Engineer: What is the target, and where does the binder sit?

Analyst: It is a Holliday junction resolvase from Candidatus Marsarchaeota. The binder, a nanobody, is modelled against its strands, an adjoining loop and a helix. All structures and outcomes here come from computation, and none reflects a measured affinity.

Engineer: The target sequence is: MVNANKASRRKGWGYRKKKNPKNRNYVRGRAREYRVIRRLLKEGAVWVVRSYASHGPIDITAVFPDRVRLIQVKKEYLPPKERRELEGLALSFSAQNIQVEVWLSKNGRFQIEVIKPPRNS

The starting nanobody is: EVQLVESGGGLVQPGGSLTLSCAASGFTSGINLMAWYRQAPGKKRELVAGISDDGSTYYMDSVKGRFTISRDNAKNSVYLQMNSLRAEDTAVYYCATLQYYSGSYLFVWGQGTLVTVSS

Predicted starting complex, target first:
């Protein structure tokens, strides 16, 4: 559910300034997603939505004027099974303006990969 | 999977109002967001308004204060109330959703409903 940490807004969904983010166990995982959201807004996303209750592997949906980016955020590593799931997702879209991506968080930085459909499909 | 059917389009004079409806049928669980896009002739399709499953909303700048998106979960429907319509709002309006279904994401479009704003 939307905890009070989400804001719907004209100035960018999901962004908020921290004052006292002192909560807990899930805060660290959410801090990673927050950094992804902030970067997407800087890149020109017009609307960024985090998946609530995680119905599927996509953590963040970012809408741009000309495309939609579906993003899984992972720490360090994308296991082969999850890679195959994302490749299947990339294959199943008929719209050319939808990208599937994984953002790997390593050493406080993101390595970003656009996932392509498997070849020979 | 989900199917989307738009309705409510039509011809209206400048300054008038319309309510667009988007009814979701079939398997409606797992919807992450629903949105209205529009496409005018010769232009790219653009996001007009959106609503997420957590209630977060989005409006493009040119429609803020004039359009309102809302959701009725009991009817599996999303509405776009369009007030103070202008000629520039003339377009085919499409409902769209992102749904997680049976281990996959589906990005689903309706067939569109035409809104014409003309005197």
């Amino acid at each position: 559910m939307v905890n009070a940490n989400k804001a719907s807004r004209r100035k960018g969904w999901g962004y908020r300034k921290k004052k006292n983010p002192k909560n807990r166990n899930y805060v660290r995982g959410r801090a990673r997603e927050y950094r992804v959201i902030r970067r997407l807004l800087k890149e020109g996303a017009v609307w960024v939505v985090r998946s609530y209750a995680s119905h599927g592997p996509i953590d963040i949906t970012a809408v741009f004027p000309d495309r939609v980016r579906l993003i899984q955020v992972k720490k360090e590593y994308l296991p082969p099974k999850e890679r195959r799931e994302l490749e299947g997702l990339a294959l199943s879209f008929s719209a050319q303006n939808i990208q599937v991506e994984v953002w790997l968080s390593k050493n406080g930085r993101f390595q970003i990969e656009v996932i392509k459909p498997p070849r020979n499909s | 999977e989900v199917q989307l059917v738009e309705s409510g389009g039509g011809l209206v004079q400048p300054g008038g109002s319309l309510t667009l409806s988007c009814a979701a049928s079939g398997f409606t669980s797992g919807i992450n967001l629903m949105a209205w896009y529009r496409q005018a002739p010769g232009k790219k399709r653009e996001l007009v308004a959106g609503i997420s499953d957590d209630g977060s909303t989005y409006y493009m700048d040119s429609v803020k204060g004039r359009f309102t998106i809302s959701r009725d979960n009991a009817k599996n429907s999303v509405y776009l109330q369009m007030n103070s319509l202008r000629a520039e709002d003339t377009a085919v309006y499409y409902c769209a959703t992102l749904q997680y279904y049976s281990g996959s994401y589906l990005f689903v479009w309706g067939q569109g409903t035409l809104v014409t704003v003309s005197s």

Numbering runs sequentially along each chain, without an antibody scheme. What touches what at the outset?

Analyst: Binder Leu33 in CDR1, framework Leu47, and Ser52 and Tyr58 in CDR2 gather around target Trp47. In CDR3, Tyr100 and Tyr105 cover the target loop from His55 to Ile58, Leu98 meets target Thr61, and Phe107 lies against target Phe93 and Ile98.

Engineer: The first round is Ile51Leu in CDR2, where the isoleucine only grazes target Trp47. What happens?

Analyst: It is a predicted gain, and the variant becomes the incumbent, the design to beat. Leucine also just grazes Trp47, and the binder shifts position. The local contacts don't explain the improvement.

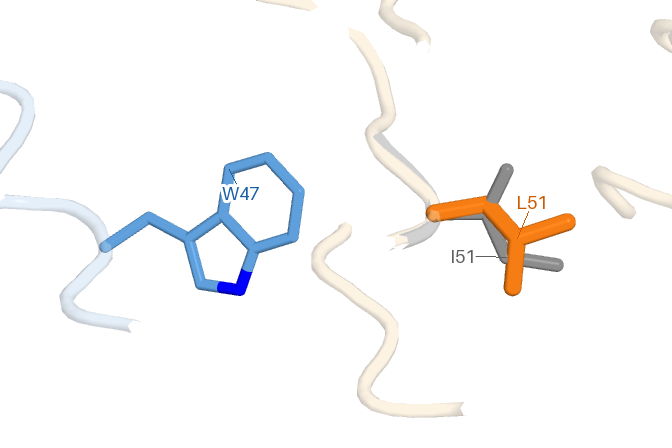
Ile51Leu near target Trp47, with the old binder laid onto the new pose; close-ups show the old side chain gray, the new one orange and target residues blue. Each close-up shows one of several predicted models, with close polar atoms joined by dashes; only those that persist from model to model count as bonds in the text.

Engineer: Binder Tyr100 rests on target His55, Gly56 and Pro57. What about Tyr100Arg?

Analyst: Predicted affinity is lower, so tyrosine stays. Arginine hydrogen-bonds to the His55 backbone and touches Gly56, but leaves Pro57. The pose moves, breaking hydrogen bonds from binder Ser104 to target Ser92 and from binder Tyr105 to the His55 backbone. A flat ring probably fits this loop better than a flexible, charged chain.

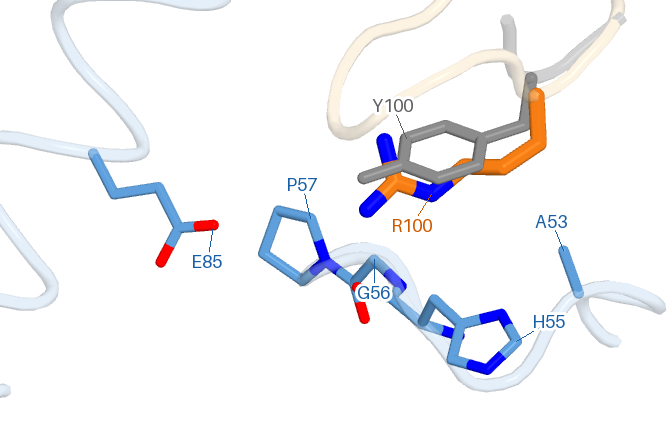
Tyr100Arg beside target His55, Gly56 and Pro57.

Engineer: And Ser104Tyr, replacing the CDR3 serine that hydrogen-bonds to target Ser92?

Analyst: That is expected to hurt and is dropped. Tyrosine merely brushes Ser92 in an altered pose. Its hydroxyl may reach too far to reproduce the serine's bond.

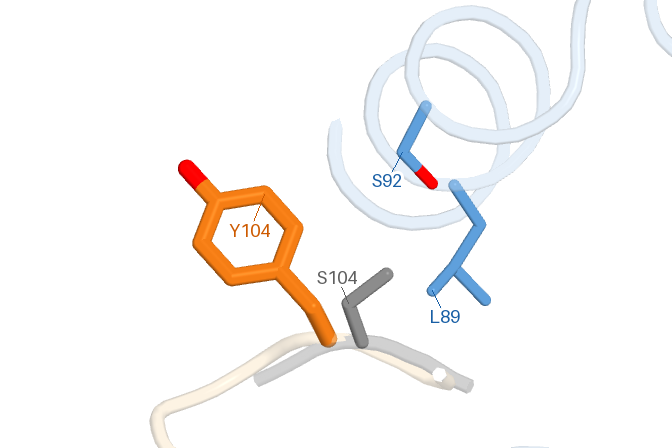
Ser104Tyr with target Leu89 and Ser92.

Engineer: Gly50 in CDR2 lightly touches target Trp47. How does Gly50Ala fare?

Analyst: It brings a large predicted loss, and glycine remains. The variant has no reliable placement, so its contacts are unknown. Possibly even a methyl group is too much beside Trp47.

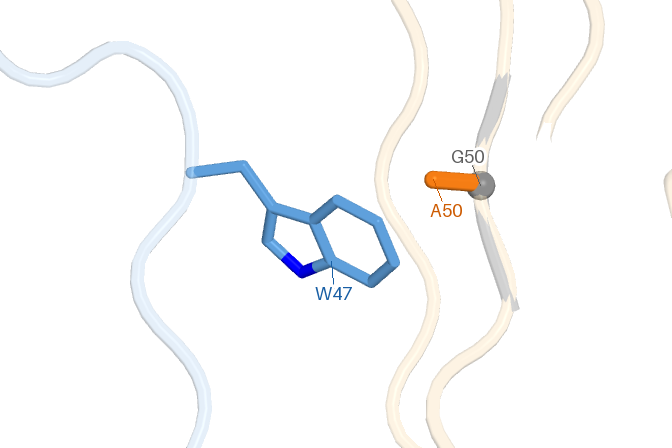
Gly50Ala near target Trp47, with the variant laid onto the earlier pose.

Engineer: What does Tyr100Val do, at the ring covering target His55 through Pro57?

Analyst: Predicted affinity is much lower, and the incumbent stands. No dependable pose emerges. Valine is hydrophobic but short and branched; together with arginine, it suggests that this position needs the reach and broad face of the ring.

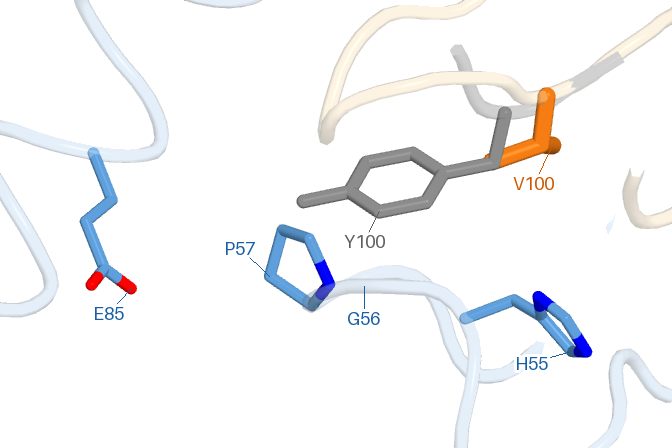
Tyr100Val with target His55, Gly56, Pro57 and Glu85.

Engineer: Tyr58 in CDR2 lies against target Val46 and Trp47. What follows from Tyr58Ile?

Analyst: It is expected to hurt badly and is set aside. The complex cannot be modelled with confidence. A plausible reason is that branched isoleucine cannot replace an aromatic surface against the tryptophan.

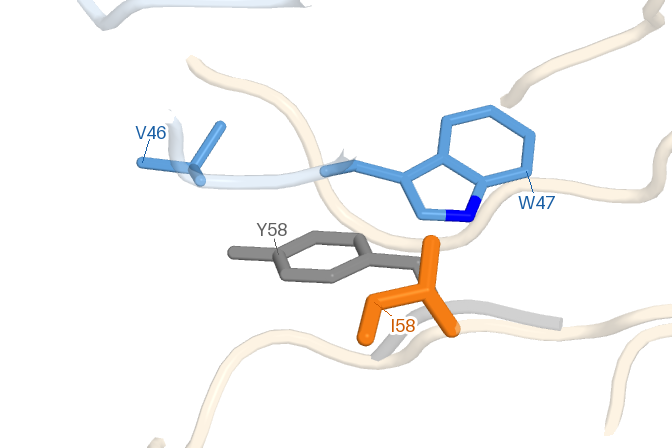
Tyr58Ile by target Val46 and Trp47, with the variant superimposed on the earlier pose.

Engineer: Binder Tyr105 hydrogen-bonds to the backbone of target His55 and Ile58, and contacts target Gly56, Pro57, Ile58, Leu70, Leu89 and Phe93. What about Tyr105His?

Analyst: A predicted loss, so tyrosine is retained. In a shifted pose, histidine still meets Ile58, Leu70 and Phe93 but lacks the backbone bonds. The smaller ring seems unable to span both the hydrophobic patch and the loop backbone.

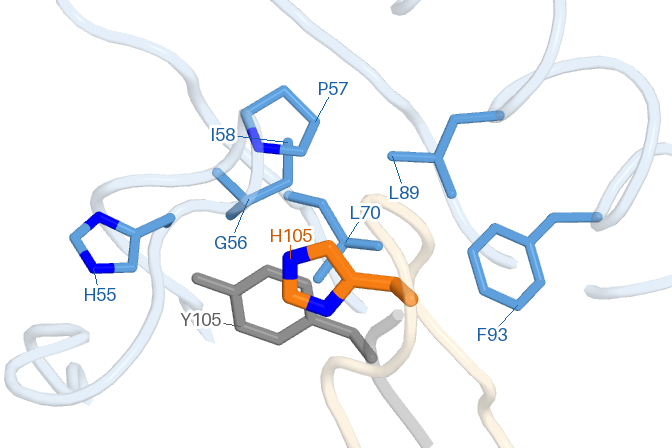
Tyr105His among target His55, Ile58, Leu70, Leu89 and Phe93.

Engineer: Binder Leu33 leans on target Trp47. How does Leu33Glu compare?

Analyst: Predicted affinity falls steeply, and leucine stays. There is no trustworthy pose to inspect. Burying a carboxylate against this nonpolar surface would probably cost it its water with little in return.

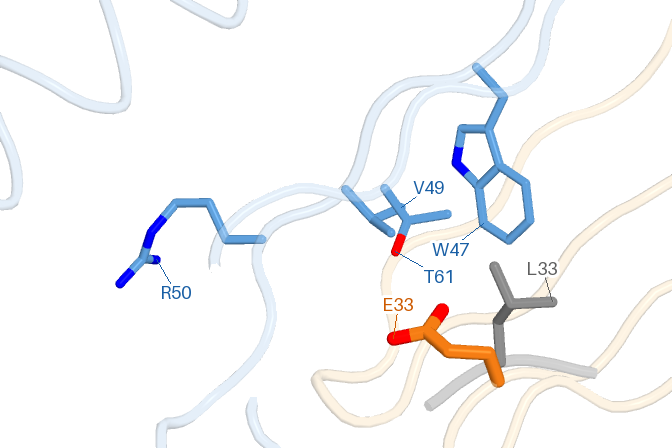
Leu33Glu near target Trp47, Val49, Arg50 and Thr61, with the variant laid onto the earlier pose.

Engineer: Asp53 in CDR2 touches and hydrogen-bonds to target His55. What does Asp53Trp give?

Analyst: It is expected to help and joins the incumbent. Tryptophan lies against target Arg16, Ser51 and Tyr52 and hydrogen-bonds to the backbone of target Arg50. Binder Asn32 gains contact with Ser51 and a bond to the Tyr52 backbone, while binder Leu33 reaches target Val49. In exchange, binder Ser52 and Ser56 let go of target Trp47, and binder Asp54 of Tyr52. The broad ring and its backbone bond likely outweigh those losses.

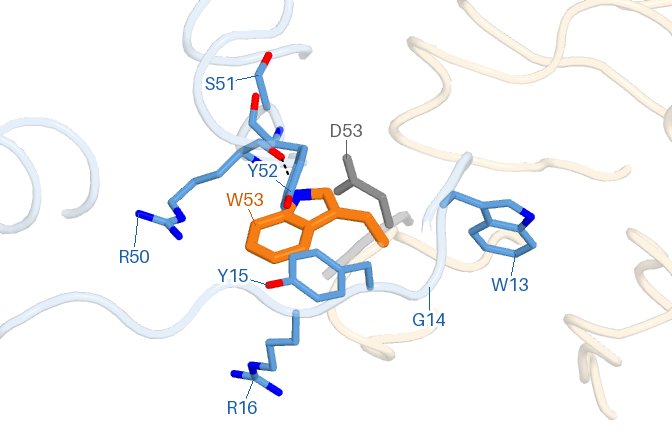
Asp53Trp with target Arg16, Arg50, Ser51 and Tyr52.

Engineer: Binder Asn32 now contacts target Ser51 and Tyr52, hydrogen-bonding to the latter's backbone and to target His55. What about Asn32Ile?

Analyst: Predicted affinity is higher, and the mutation is carried forward. Yet isoleucine only skims target Val49 and Ser51, binder Tyr100 loses target Pro57, and binder Ser104 loses its bond to target Ser92. These contacts don't account for the gain, though removing a polar group that is costly to bury might contribute.

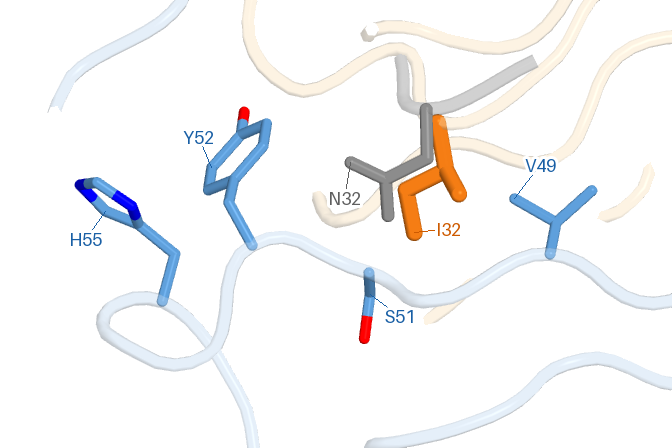
Asn32Ile beside target Val49, Ser51, Tyr52 and His55.

Engineer: Gln99 in CDR3 has no consistent target contact. How does Gln99Ala turn out?

Analyst: It is a predicted gain and enters the incumbent. Alanine has no steady partner either, but binder Tyr105 picks up target Gly56 and binder Phe107 picks up target Phe93, while binder Val78 leaves target Trp13. The effect may be indirect, through how CDR3 settles.

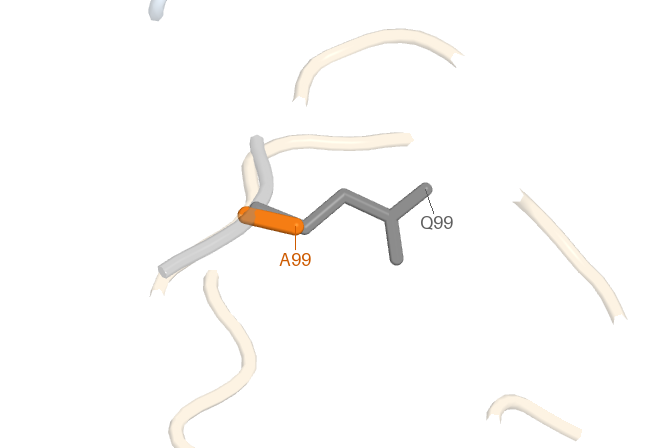
Gln99Ala, with no target residue close enough to draw.

Engineer: Binder Leu51 now sits against target Trp13. What if Leu51Ile restores the starting residue?

Analyst: Predicted affinity is about the same, so leucine stays. Isoleucine trades Trp13 for a faint touch on target Trp47, and binder Trp53 gains target Ser51. Leucine's earlier advantage apparently depends on the surrounding sequence.

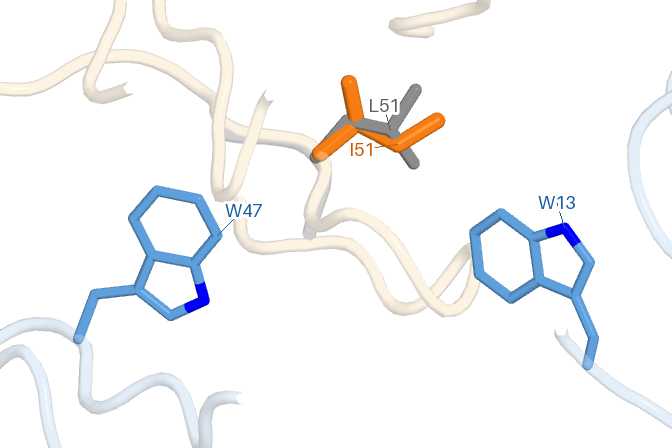
Leu51Ile with target Trp13 and Trp47.

Engineer: Binder Phe107 contacts target Val68, Phe93 and Ile98. What does Phe107Tyr change?

Analyst: The prediction is essentially level, and phenylalanine is kept. Tyrosine holds Phe93 and Ile98 and exchanges Val68 for target Gln96, while binder Trp53 adds target Ser51. The shared ring probably does the main work.

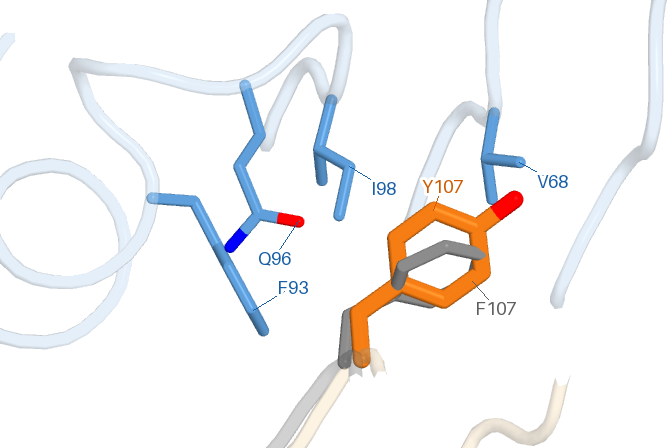
Phe107Tyr among target Val68, Phe93, Gln96 and Ile98.

Engineer: And Leu51Met, at the leucine touching target Trp13?

Analyst: It is expected neither to help nor to hurt, leaving the incumbent in place. Methionine keeps the Trp13 contact, as seems reasonable for a similarly sized nonpolar chain.

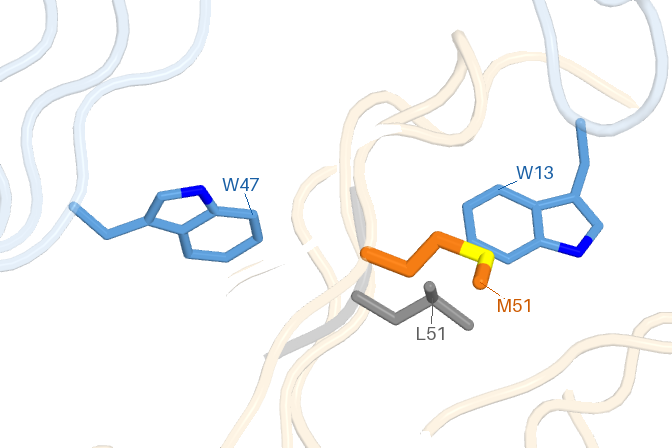
Leu51Met near target Trp13 and Trp47.

Engineer: Leu51Asp puts a negative charge in place of that same Trp13 partner. What is the result?

Analyst: There is no appreciable predicted change, and it is not adopted. Aspartate leaves Trp13 and grazes target Trp47, which binder Ser52 regains. That suggests the leucine's contact is dispensable.

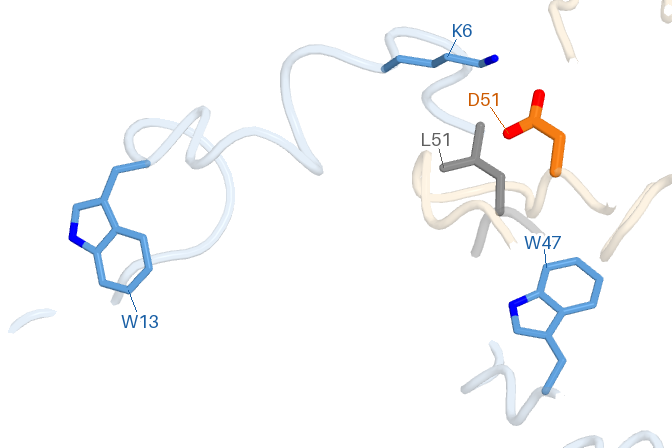
Leu51Asp with target Lys6, Trp13 and Trp47.

Engineer: What about a positive charge, Leu51Lys, where leucine meets target Trp13?

Analyst: Predicted affinity again holds roughly steady, and leucine remains. Lysine brushes target Trp47 as the pose moves. Binder Ile31, Met34 and Arg71 all lose Trp13, while binder Trp53 gains target Ser51. The cluster around Trp13 appears to contribute little.

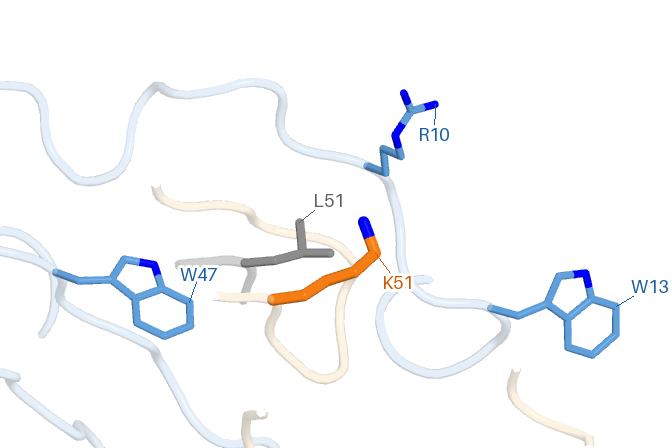
Leu51Lys with target Arg10, Trp13 and Trp47.

Engineer: Ile31 in CDR1 also rests on target Trp13. How does Ile31Thr do?

Analyst: It is predicted to be about neutral and is not kept. The binder shifts, and threonine makes no lasting target contact, another hint that Trp13 is peripheral.

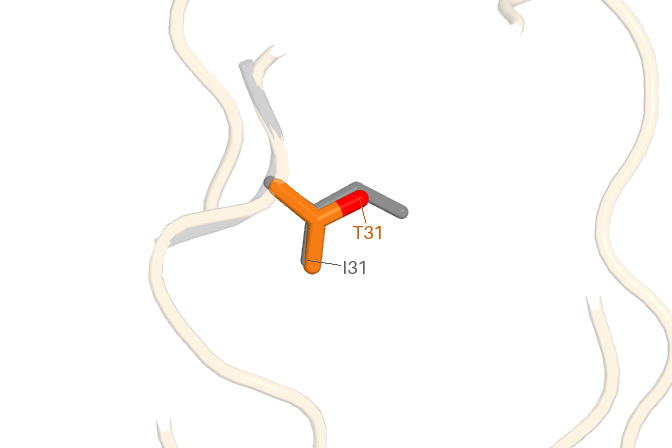
Ile31Thr, with the old binder laid onto the new pose and no target residue near enough to draw.

Engineer: Binder Ser52 sits against target Val49. What happens with Ser52Met?

Analyst: A large predicted loss, so serine stays. Methionine reaches target Trp47 as well as Val49, but the pose changes: binder Leu47 loses Trp47, and binder Ile31 and Met34 lose target Trp13. The longer chain may act as a wedge in a tight part of the interface.

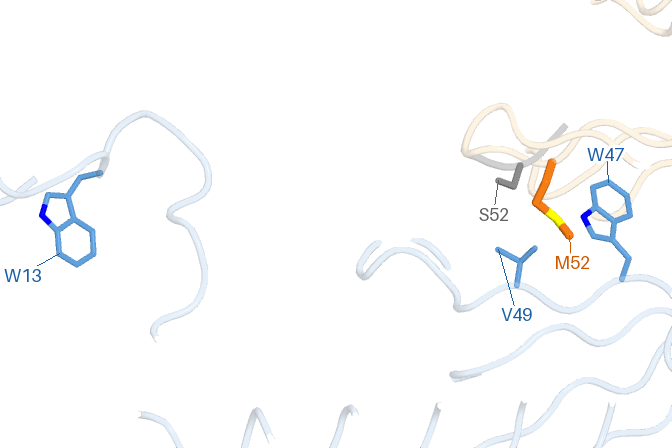
Ser52Met beside target Trp13, Trp47 and Val49.

Engineer: Binder Trp53 now touches target Tyr52 and His55 and bonds to the backbone of target Arg50. What about Trp53Tyr?

Analyst: Predicted affinity is comparable, and tryptophan is retained. Tyrosine hydrogen-bonds to the Arg50 and Tyr52 backbones and contacts target Arg50, Ser51, Tyr52 and His55. Either ring seems able to cover this surface while offering a hydrogen bond.

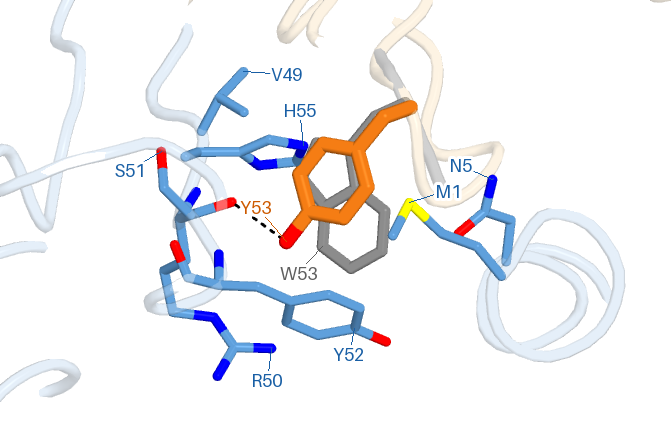
Trp53Tyr with target Arg50, Ser51, Tyr52 and His55.

Engineer: Which design comes out best overall?

Analyst: The incumbent carrying Asn32Ile, Ile51Leu, Asp53Trp and Gln99Ala, a large predicted gain over the start with a confidently modelled interface. Its sequence is: EVQLVESGGGLVQPGGSLTLSCAASGFTSGIILMAWYRQAPGKKRELVAGLSWDGSTYYMDSVKGRFTISRDNAKNSVYLQMNSLRAEDTAVYYCATLAYYSGSYLFVWGQGTLVTVSS

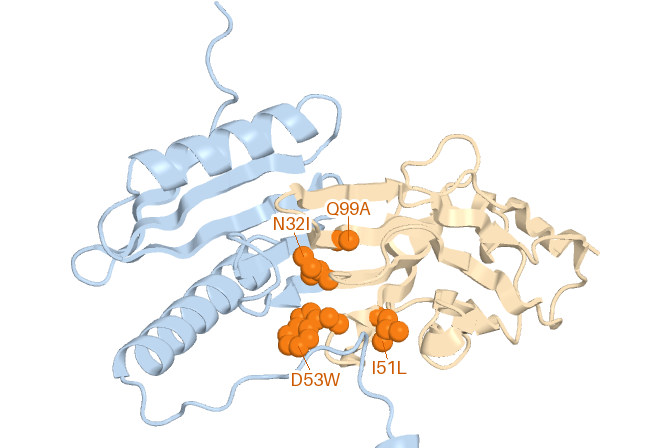
The whole final complex, with the target pale blue, the binder pale orange and side chains that differ from the start as orange spheres.

Engineer: So what does this target want from a binder?

Analyst: The predictions favor a close, largely nonpolar fit around target Trp47 and Val49, with leucine at binder position 33, tyrosine at 58, and small residues at 50 and 52. Along the target stretch from Arg50 to Ile58, they favor binder aromatics: tryptophan or tyrosine at 53, and tyrosines at 100 and 105, with 53 and 105 also bonding to the backbone. Phenylalanine or tyrosine serves at binder 107, against target Phe93 and Ile98.

Elsewhere on the binder, they prefer Ile32 and Ala99, for less evident reasons. In the final background, position 51 tolerates nonpolar and charged residues alike, and 31 accepts threonine. The changes to avoid, all expected to weaken binding, are added bulk at 50, 52 or 104, a negative charge at 33, and smaller or nonaromatic replacements for the tyrosines at 58, 100 and 105.